Supplementary Note: Residue changes in a 69-residue minibinder against an EF-hand domain-containing protein

The target is an EF-hand domain-containing protein from Protostomia.

Target sequence: MVAQQSFTEQQIADFQEAFSLFDNKGDGRIFASQLGEVLRALGQNPTESEVKKYQAQYKSDQRISFDVFLPIFHEISRLKEPYSHDGFVEGLRHFDTEGNGMVKTSDLRHLLTTLGDKLSEDEFKDLIAGQEDSNGCINYEEFIRNLMNS

Starting binder sequence: PPRSERERFRLRARVLREFPGSAEFLPYRALRTLFEAFVEENGGRYPPAAQYALDRTLDRVAERIAAAQ

Backbone model:
Amino acid sequence: MVAQQSFTEQQIADFQEAFSLFDNKGDGRIFASQLGEVLRALGQNPTESEVKKYQAQYKSDQRISFDVFLPIFHEISRLKEPYSHDGFVEGLRHFDTEGNGMVKTSDLRHLLTTLGDKLSEDEFKDLIAGQEDSNGCINYEEFIRNLMNS
Amino acid sequence: PPRSERERFRLRARVLREFPGSAEFLPYRALRTLFEAFVEENGGRYPPAAQYALDRTLDRVAERIAAAQ
Repeated sequence: MVAQQSFTEQQIADFQEAFSLFDNKGDGRIFASQLGEVLRALGQNPTESEVKKYQAQYKSDQRISFDVFLPIFHEISRLKEPYSHDGFVEGLRHFDTEGNGMVKTSDLRHLLTTLGDKLSEDEFKDLIAGQEDSNGCINYEEFIRNLMNS
Repeated sequence: PPRSERERFRLRARVLREFPGSAEFLPYRALRTLFEAFVEENGGRYPPAAQYALDRTLDRVAERIAAAQ
């Protein structure tokens, strides 16, 4: 019954204030289709499959109140972990089987166009413009740096 | 001084609501997709460092969108 992680009254007020910015009808509710956006605005990083799991309980045009939203937020917030600065490079290093700092463009394309909200081919091409070498590979440290800094 | 948590939430909410299709989100969308792939490889557990990078990237993108208005 009691949440596994408690938020202060001020934190809840800040959450509710930002939640209310998505309430375009002024009735204290958001569309269930906005769940991912609201969670991300409030500092959470759910995957798309996690968002869809919660959304499956609602019609896409159904509106949910803050009282319904807050337990979902609590569940997602428990997934947050302490951090270091190089997590994306470390993650891509698993794909660098030769240990040379490169990943195949084909592997990166597959990941970005088939998972999450699925980038289009044109969006992918824009992201990697000028980065692919003659062997069809990309320097993933540079790729991540470009995404995070530019 | 850095934005407070409240100010960051408000800025994110404004830009996500008003400009959800902005091309400025593309780097953030790419990182979020990689994050999902890493979660799947990590047995459903979130990689610790990736969440910070996602937060920082979303805040940076939100600032850029707001500044362009």

The structures and the effects described here are all computational predictions, judged at the binding interface; none has been measured.

1. The first design carries Thr33→Lys, in the middle of binder helix 2, and it ranks about level with the starting design. Thr33 rests against the target's Leu112 and Leu115. Lys33 keeps Leu112, adds Asp117, and its side chain hydrogen-bonds to the target backbone at Thr114 and Leu115. A positive charge suits nearby Asp117, but giving up the contact with Leu115 may offset that. The starting design remains the best design so far.

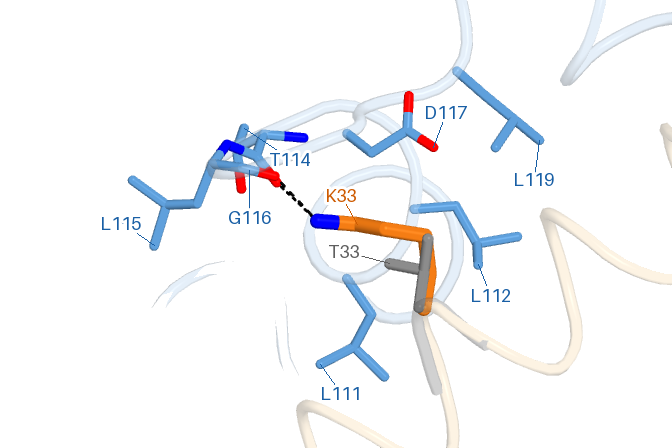
Close-up of Thr33→Lys, with the old side chain in gray, the new one in orange and target residues, including Leu112, Leu115 and Asp117, in blue. Dashes in these pictures mark polar contacts in a single prediction; only those that persist from model to model count as bonds in the text.

2. Glu36→Ala, also in helix 2, leaves the predicted ranking essentially unchanged. The Glu36 side chain lies against the target's Thr47 and hydrogen-bonds to the backbone of Glu48. Ala36 still touches Thr47 but has no polar group with which to make that bond, and binder Leu16 loses its contact with target Phe22. The hydrogen bond probably contributes little here in the model. The change is not carried forward.

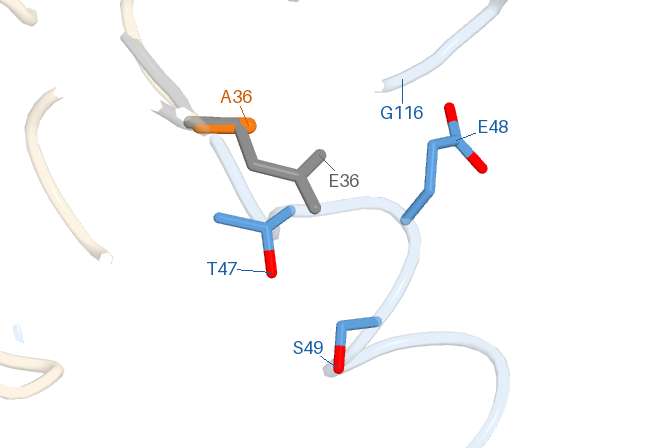
Close-up of Glu36→Ala beside target residues Thr47 and Glu48.

3. With Phe38→Leu in helix 2, computed binding stays about where it was. Phe38 sits against Phe88, Gly91 and Leu92 of the target; the smaller Leu38 keeps the first two and loses Leu92. Elsewhere, binder Arg29 and Thr33 gain hydrogen bonds to the target backbone at Lys118 and Asp117. Both side chains are hydrophobic, which may be why this greasy patch accepts either. The starting design stays in place.

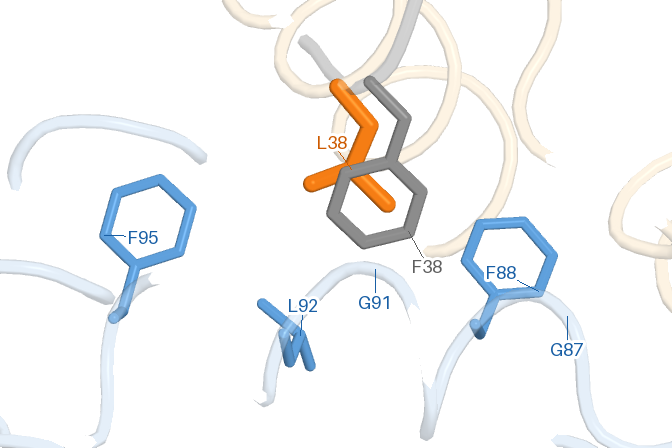
Close-up of Phe38→Leu beside target residues Phe88, Gly91 and Leu92.

4. Thr57→Val, in helix 3, gives a design that is neither more nor less likely to bind, by the model. Thr57 only grazes the target's Leu147 and Met148, whereas Val57 makes a fuller contact with Met148. Swapping a hydroxyl for a methyl group suits a hydrophobic neighbor such as Met148, though the improved contact brings no clear predicted gain in this setting. The best design so far is unchanged.

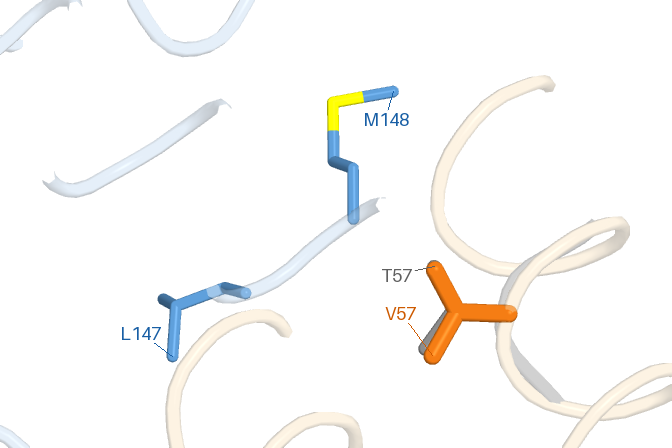
Close-up of Thr57→Val beside target residues Leu147 and Met148.

5. Glu41→Phe, near the end of helix 2, ranks on a par with the best design so far. Glu41 has no lasting contact with the target, while Phe41 lies against the target's His94. An aromatic ring can pair reasonably with histidine, but a single contact at the edge of the interface may be too little to matter. The change is set aside.

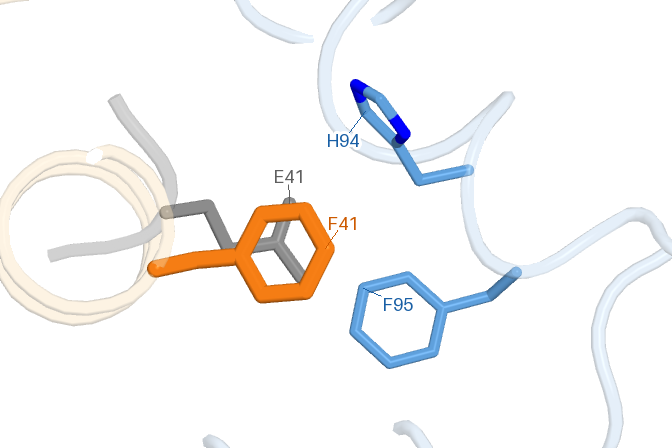
Close-up of Glu41→Phe beside target residues His94 and Phe95.

6. Gln51→Val, in helix 3, produces no meaningful predicted gain or loss. Gln51 rests on the target's Lys80; Val51 gives that up and makes only a passing contact with Asn45. Around it, binder Tyr46 picks up Lys80 and Pro48 picks up Pro82 and Ser84, while Arg10, Ala49 and Tyr52 lose contacts with Leu21, Ser84 and Tyr83 respectively. These exchanges may roughly cancel. The starting design is kept.

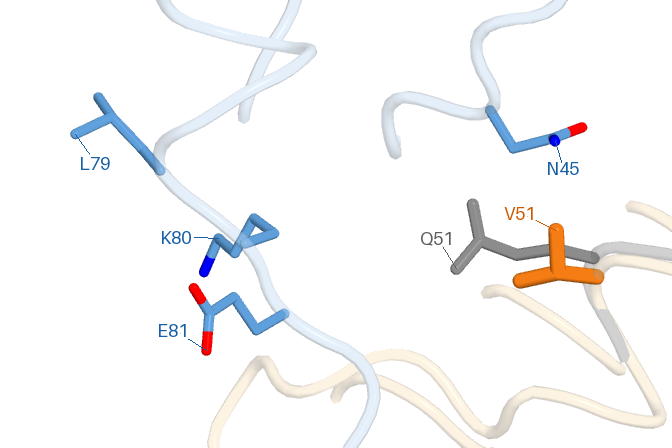
Close-up of Gln51→Val beside target residues Asn45, Leu79, Lys80 and Glu81.

7. Glu41→Ala returns to the position near the end of helix 2, and computed binding again hardly moves. Neither Glu41 nor Ala41 holds a steady contact with the target, so removing the charge and most of the side chain takes nothing away from the interface. That absence of contact probably accounts for the level result. The best design so far does not change.

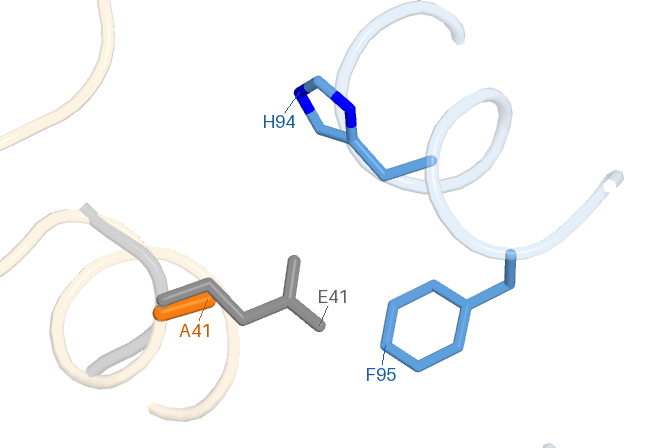
Close-up of Glu41→Ala near target residues His94 and Phe95.

8. Arg60→Lys, late in helix 3, ranks about the same. Arg60 hydrogen-bonds to the target backbone at Leu147 and Met148 and lies against Ser150. Lys60 retains only the bond to Met148. Elsewhere, target Tyr83 loses binder Tyr52 and gains Pro48. Both side chains are long and positively charged, so the shared character may be enough at this site. The change is not carried forward.

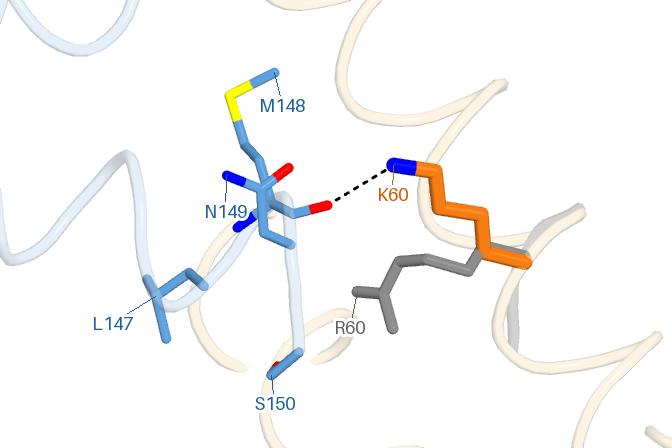
Close-up of Arg60→Lys beside target residues Leu147, Met148 and Ser150.

9. Phe9→Tyr, in helix 1, leaves the design as likely to bind as before, by the model. Phe9 lies against the target's Phe15 and Leu42. Tyr9 keeps both and adds contact with Asp14, while binder Ala49 loses Ser84. The aromatic ring is common to both residues, which may explain why the added hydroxyl makes so little difference. The starting design still leads.

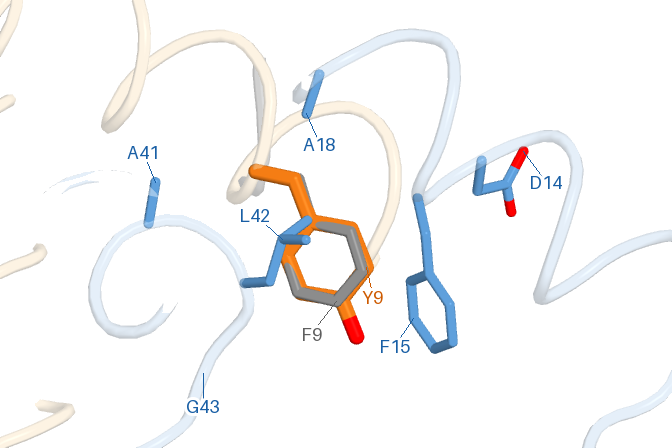
Close-up of Phe9→Tyr beside target residues Asp14, Phe15 and Leu42.

10. Ala30→Ile, in helix 2, ranks level with the best design so far despite reaching more of the target. Ala30 touches only Leu147; Ile30 spreads over Leu112, Leu119, Leu127 and Leu147. The larger hydrophobic side chain suits those leucines, but binder Leu26 at the same time loses Leu119, Glu123 and Leu127. The new contacts may therefore largely replace old ones. The change is dropped.

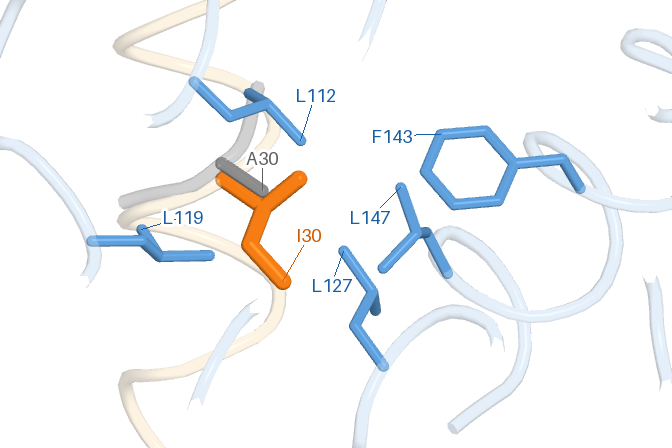
Close-up of Ala30→Ile beside target residues Leu112, Leu119, Leu127 and Leu147.

11. Thr57→Ser, at the helix 3 position that also faces Leu147 and Met148, brings no real shift in computed binding. The slight touch made by Thr57 disappears with Ser57, and binder Arg60 loses its hydrogen bond to the backbone of Leu147. Serine is smaller and lacks threonine's methyl group, which probably explains the lost touch, but there was little contact to lose. The best design so far is retained.

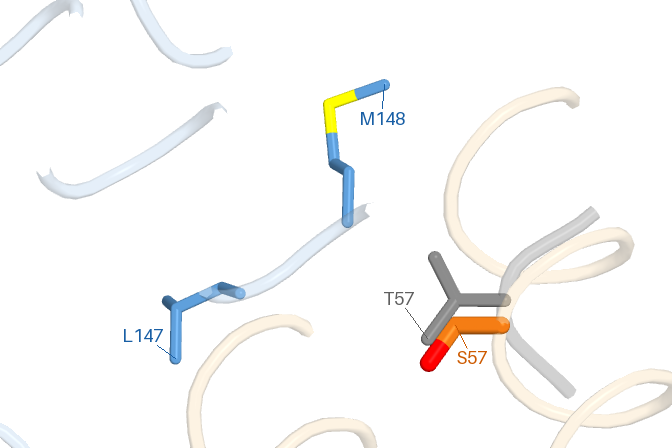
Close-up of Thr57→Ser near target residues Leu147 and Met148.

12. Ala50→Glu, early in helix 3, gives a design of about equal rank. Ala50 sits on the target's Phe88, and Glu50 keeps that contact while adding Gly87. Binder Arg29 gains contact with Asp117, and Tyr46 gains Pro46 and a hydrogen bond to the backbone of Thr47; Ala49, Gln51 and Tyr52 lose Ser84, Lys80 and Tyr83. The longer side chain reaches further, but these losses may balance the gains. The change is not kept.

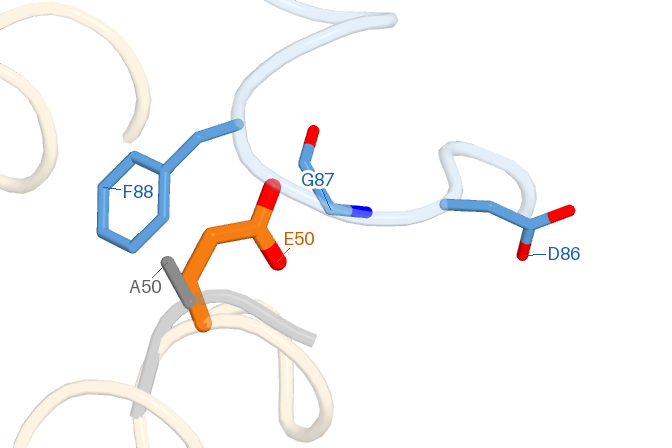
Close-up of Ala50→Glu beside target residues Asp86, Gly87 and Phe88.

13. Tyr46→Ser, in the loop between helices 2 and 3, is predicted to be neither a gain nor a loss. Tyr46 covers the target's Asn45, Glu50 and Leu79, and hydrogen-bonds to Glu50 and to the backbone of Asn45. The much smaller Ser46 merely brushes Glu81. So many lost contacts would ordinarily suggest a penalty, and the contacts do not explain why none appears. The starting design carries on.

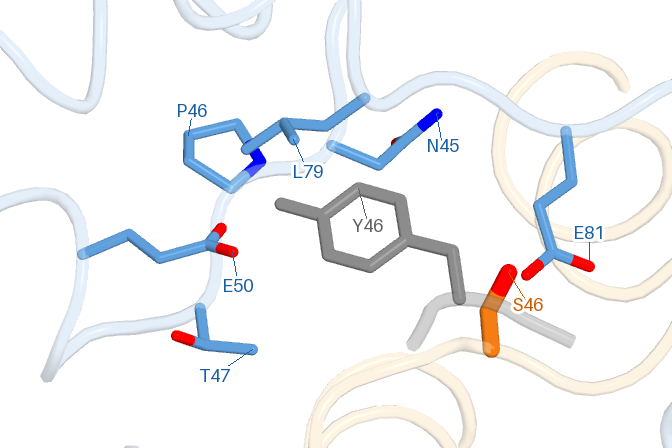
Close-up of Tyr46→Ser beside target residues Asn45, Glu50, Leu79 and Glu81.

14. Glu40→Lys, in helix 2, ranks much as the best design so far does. Glu40 makes only a faint contact with the target's Leu115, and Lys40 makes no steady contact at all. Reversing the charge probably matters little because the side chain has no close partner on the target. The change is not carried forward.

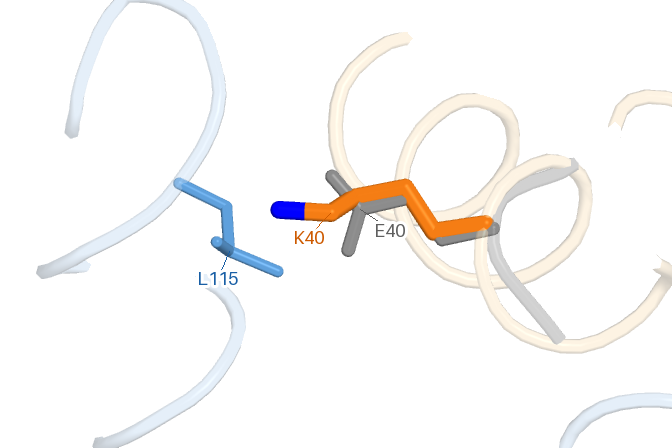
Close-up of Glu40→Lys near target residue Leu115.

15. Glu36→Asp, at the helix 2 position facing Thr47 and Glu48, ranks better and becomes the best design so far. Asp36 keeps what Glu36 had: contact with the target's Thr47 and a hydrogen bond to the backbone of Glu48. Elsewhere, binder Arg6 gains a salt bridge with Asp14, and Arg29 a hydrogen bond to the backbone of Lys118. The shorter acid preserves the local chemistry, and the distant gains may help, but the contacts do not settle the cause.

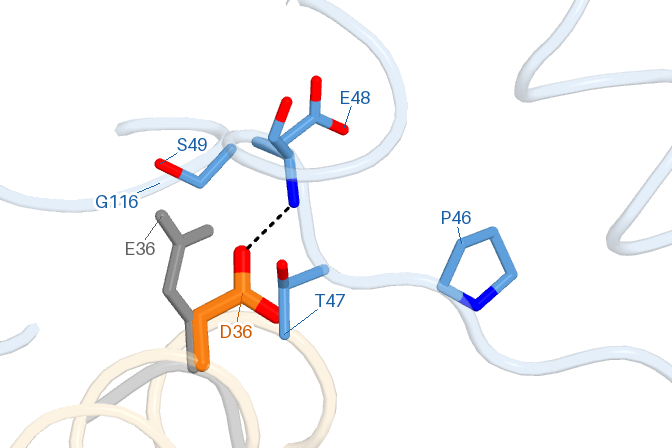
Close-up of Glu36→Asp beside target residues Thr47 and Glu48.

16. Arg32→Trp, in helix 2, is made on the design carrying Asp36, and it ranks worse. Arg32 forms salt bridges with the target's Glu48 and Asp117, though it also lies close to the like-charged Arg40. Trp32 is not placed with confidence, so its own contacts cannot be read. Losing a positive charge between two acids is a likely reason for the predicted loss. The design with Asp36 remains the best so far.

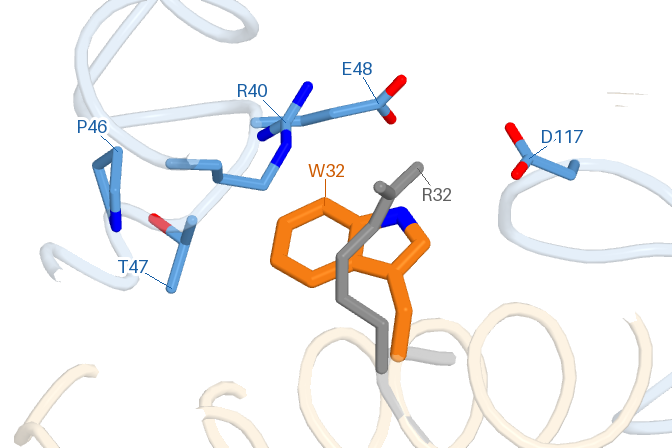
Close-up of Arg32→Trp beside target residues Arg40, Glu48 and Asp117.

17. Ala49→Glu, early in helix 3, ranks far better and joins Asp36 in the best design so far. Ala49 scarcely meets the target's Gly87, while Glu49 lies against Phe88. Binder Arg45 gains a salt bridge with target Glu50 and contacts Leu79, including a hydrogen bond to its backbone. In exchange, Arg29 loses its bond to the Lys118 backbone, and Leu31 and Leu34 lose Phe88. The longer side chain may explain the new local contact, but not fully the size of the gain.

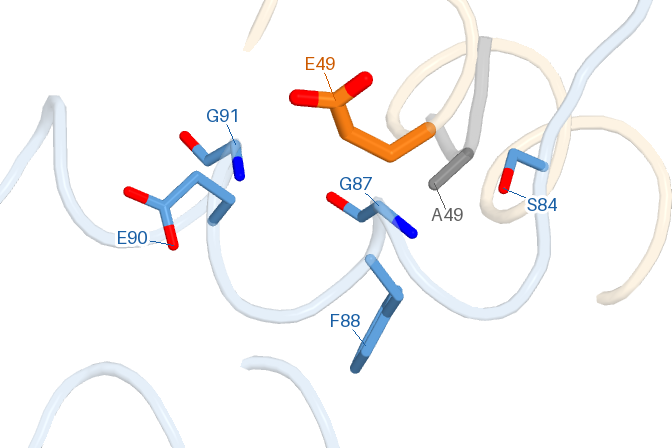
Close-up of Ala49→Glu beside target residues Ser84, Gly87 and Phe88.

18. Leu26→Arg, at the start of helix 2, leaves computed binding about level with the design carrying Asp36 and Glu49. Leu26 covers the target's Leu119, Glu123 and Leu127; Arg26 gives up both leucines and forms salt bridges with Glu123 and Asp126. Arg6, Phe9 and Leu16 each gain a contact, but Arg10 loses its salt bridge with Glu17. New charge pairing may be offset by these losses. The change is not kept.

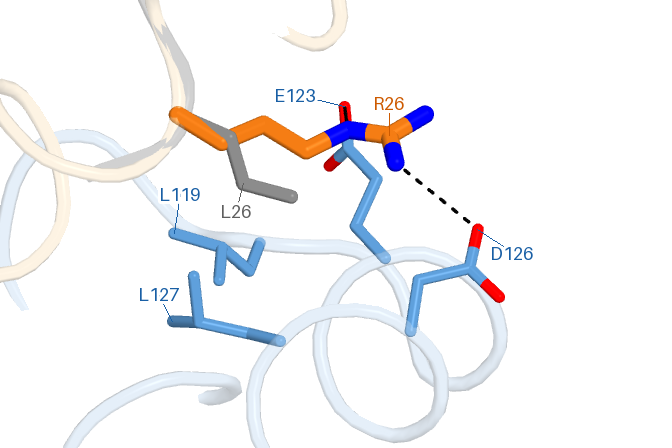
Close-up of Leu26→Arg beside target residues Leu119, Glu123, Asp126 and Leu127.

19. Thr57→Val is made again, now alongside Asp36 and Glu49, and this time the design ranks better and becomes the best so far. The local effect is as before: a faint touch on Leu147 and Met148 becomes firm contact with Met148, a good match for a hydrophobic side chain. Binder Leu31 also gains Met148, Pro27 exchanges Leu147 for Ser150, and Gln51 gains a hydrogen bond to Glu81, while Ala30 and Arg60 lose contacts with Leu147. The different background may matter, though the contacts do not show how.

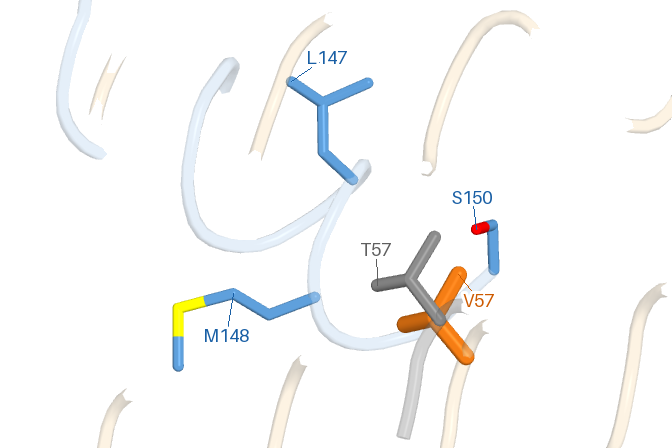
Close-up of Thr57→Val beside target residues Leu147, Met148 and Ser150.

The best design overall is this last one, with Glu36→Asp/Ala49→Glu/Thr57→Val, and it ranks far better than the starting design.

Final binder sequence: PPRSERERFRLRARVLREFPGSAEFLPYRALRTLFDAFVEENGGRYPPEAQYALDRVLDRVAERIAAAQ

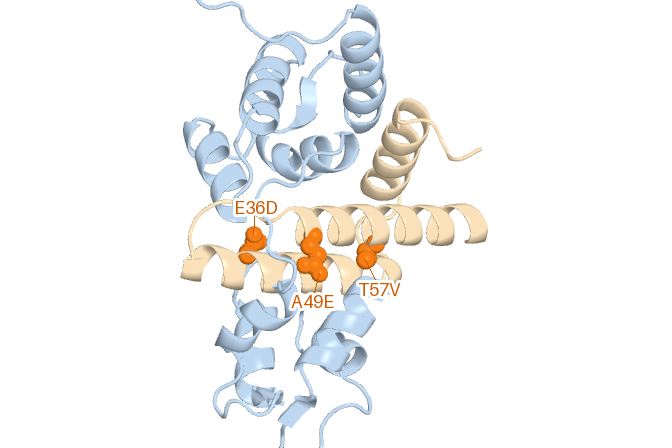
The whole final complex, with the target in pale blue, the binder in pale orange and the side chains that differ from the start as orange spheres.

What this target wants from a binder, as far as the predictions go, is a greasy core with positive charge placed near its acids. In the final model, Phe9, Ala13 and Leu16 of binder helix 1 cover the target's Phe15, Leu21, Phe22, Ala41 and Leu42, while Leu31, Leu34 and Phe38 of helix 2 and Ala53 and Val57 of helix 3 meet Phe88, Leu112, Leu147, Met148 and their neighbors. Binder Arg6, Arg10, Arg29 and Arg32 form salt bridges with target Asp14, Glu17, Glu48, Asp117 and Glu123. Most of these positions were never varied, so their importance is inferred from contacts alone.

Among those that were, the predictions favor keeping Arg32, since Trp there costs rank. Position 36 does best with a short acid, Asp, whereas Glu and Ala rank alike. Position 49 favors Glu over Ala by a wide margin, yet the same acid at neighboring position 50 brings no gain, so placement matters. Position 57 favors Val, but only in the company of Asp36 and Glu49; in the starting design Val, Ser and Thr are equivalent.

Other sites are forgiving: Tyr at 9, Arg at 26, Ile at 30, Lys at 33, Leu at 38, Ser at 46, Val at 51 and Lys at 60 all rank about level, as do changes at 40 and 41, where the target is hardly touched. The main things to avoid are giving up a well-paired positive charge and assuming that more contacts mean a better rank. A change that does nothing in one background may also merit another trial in a better one.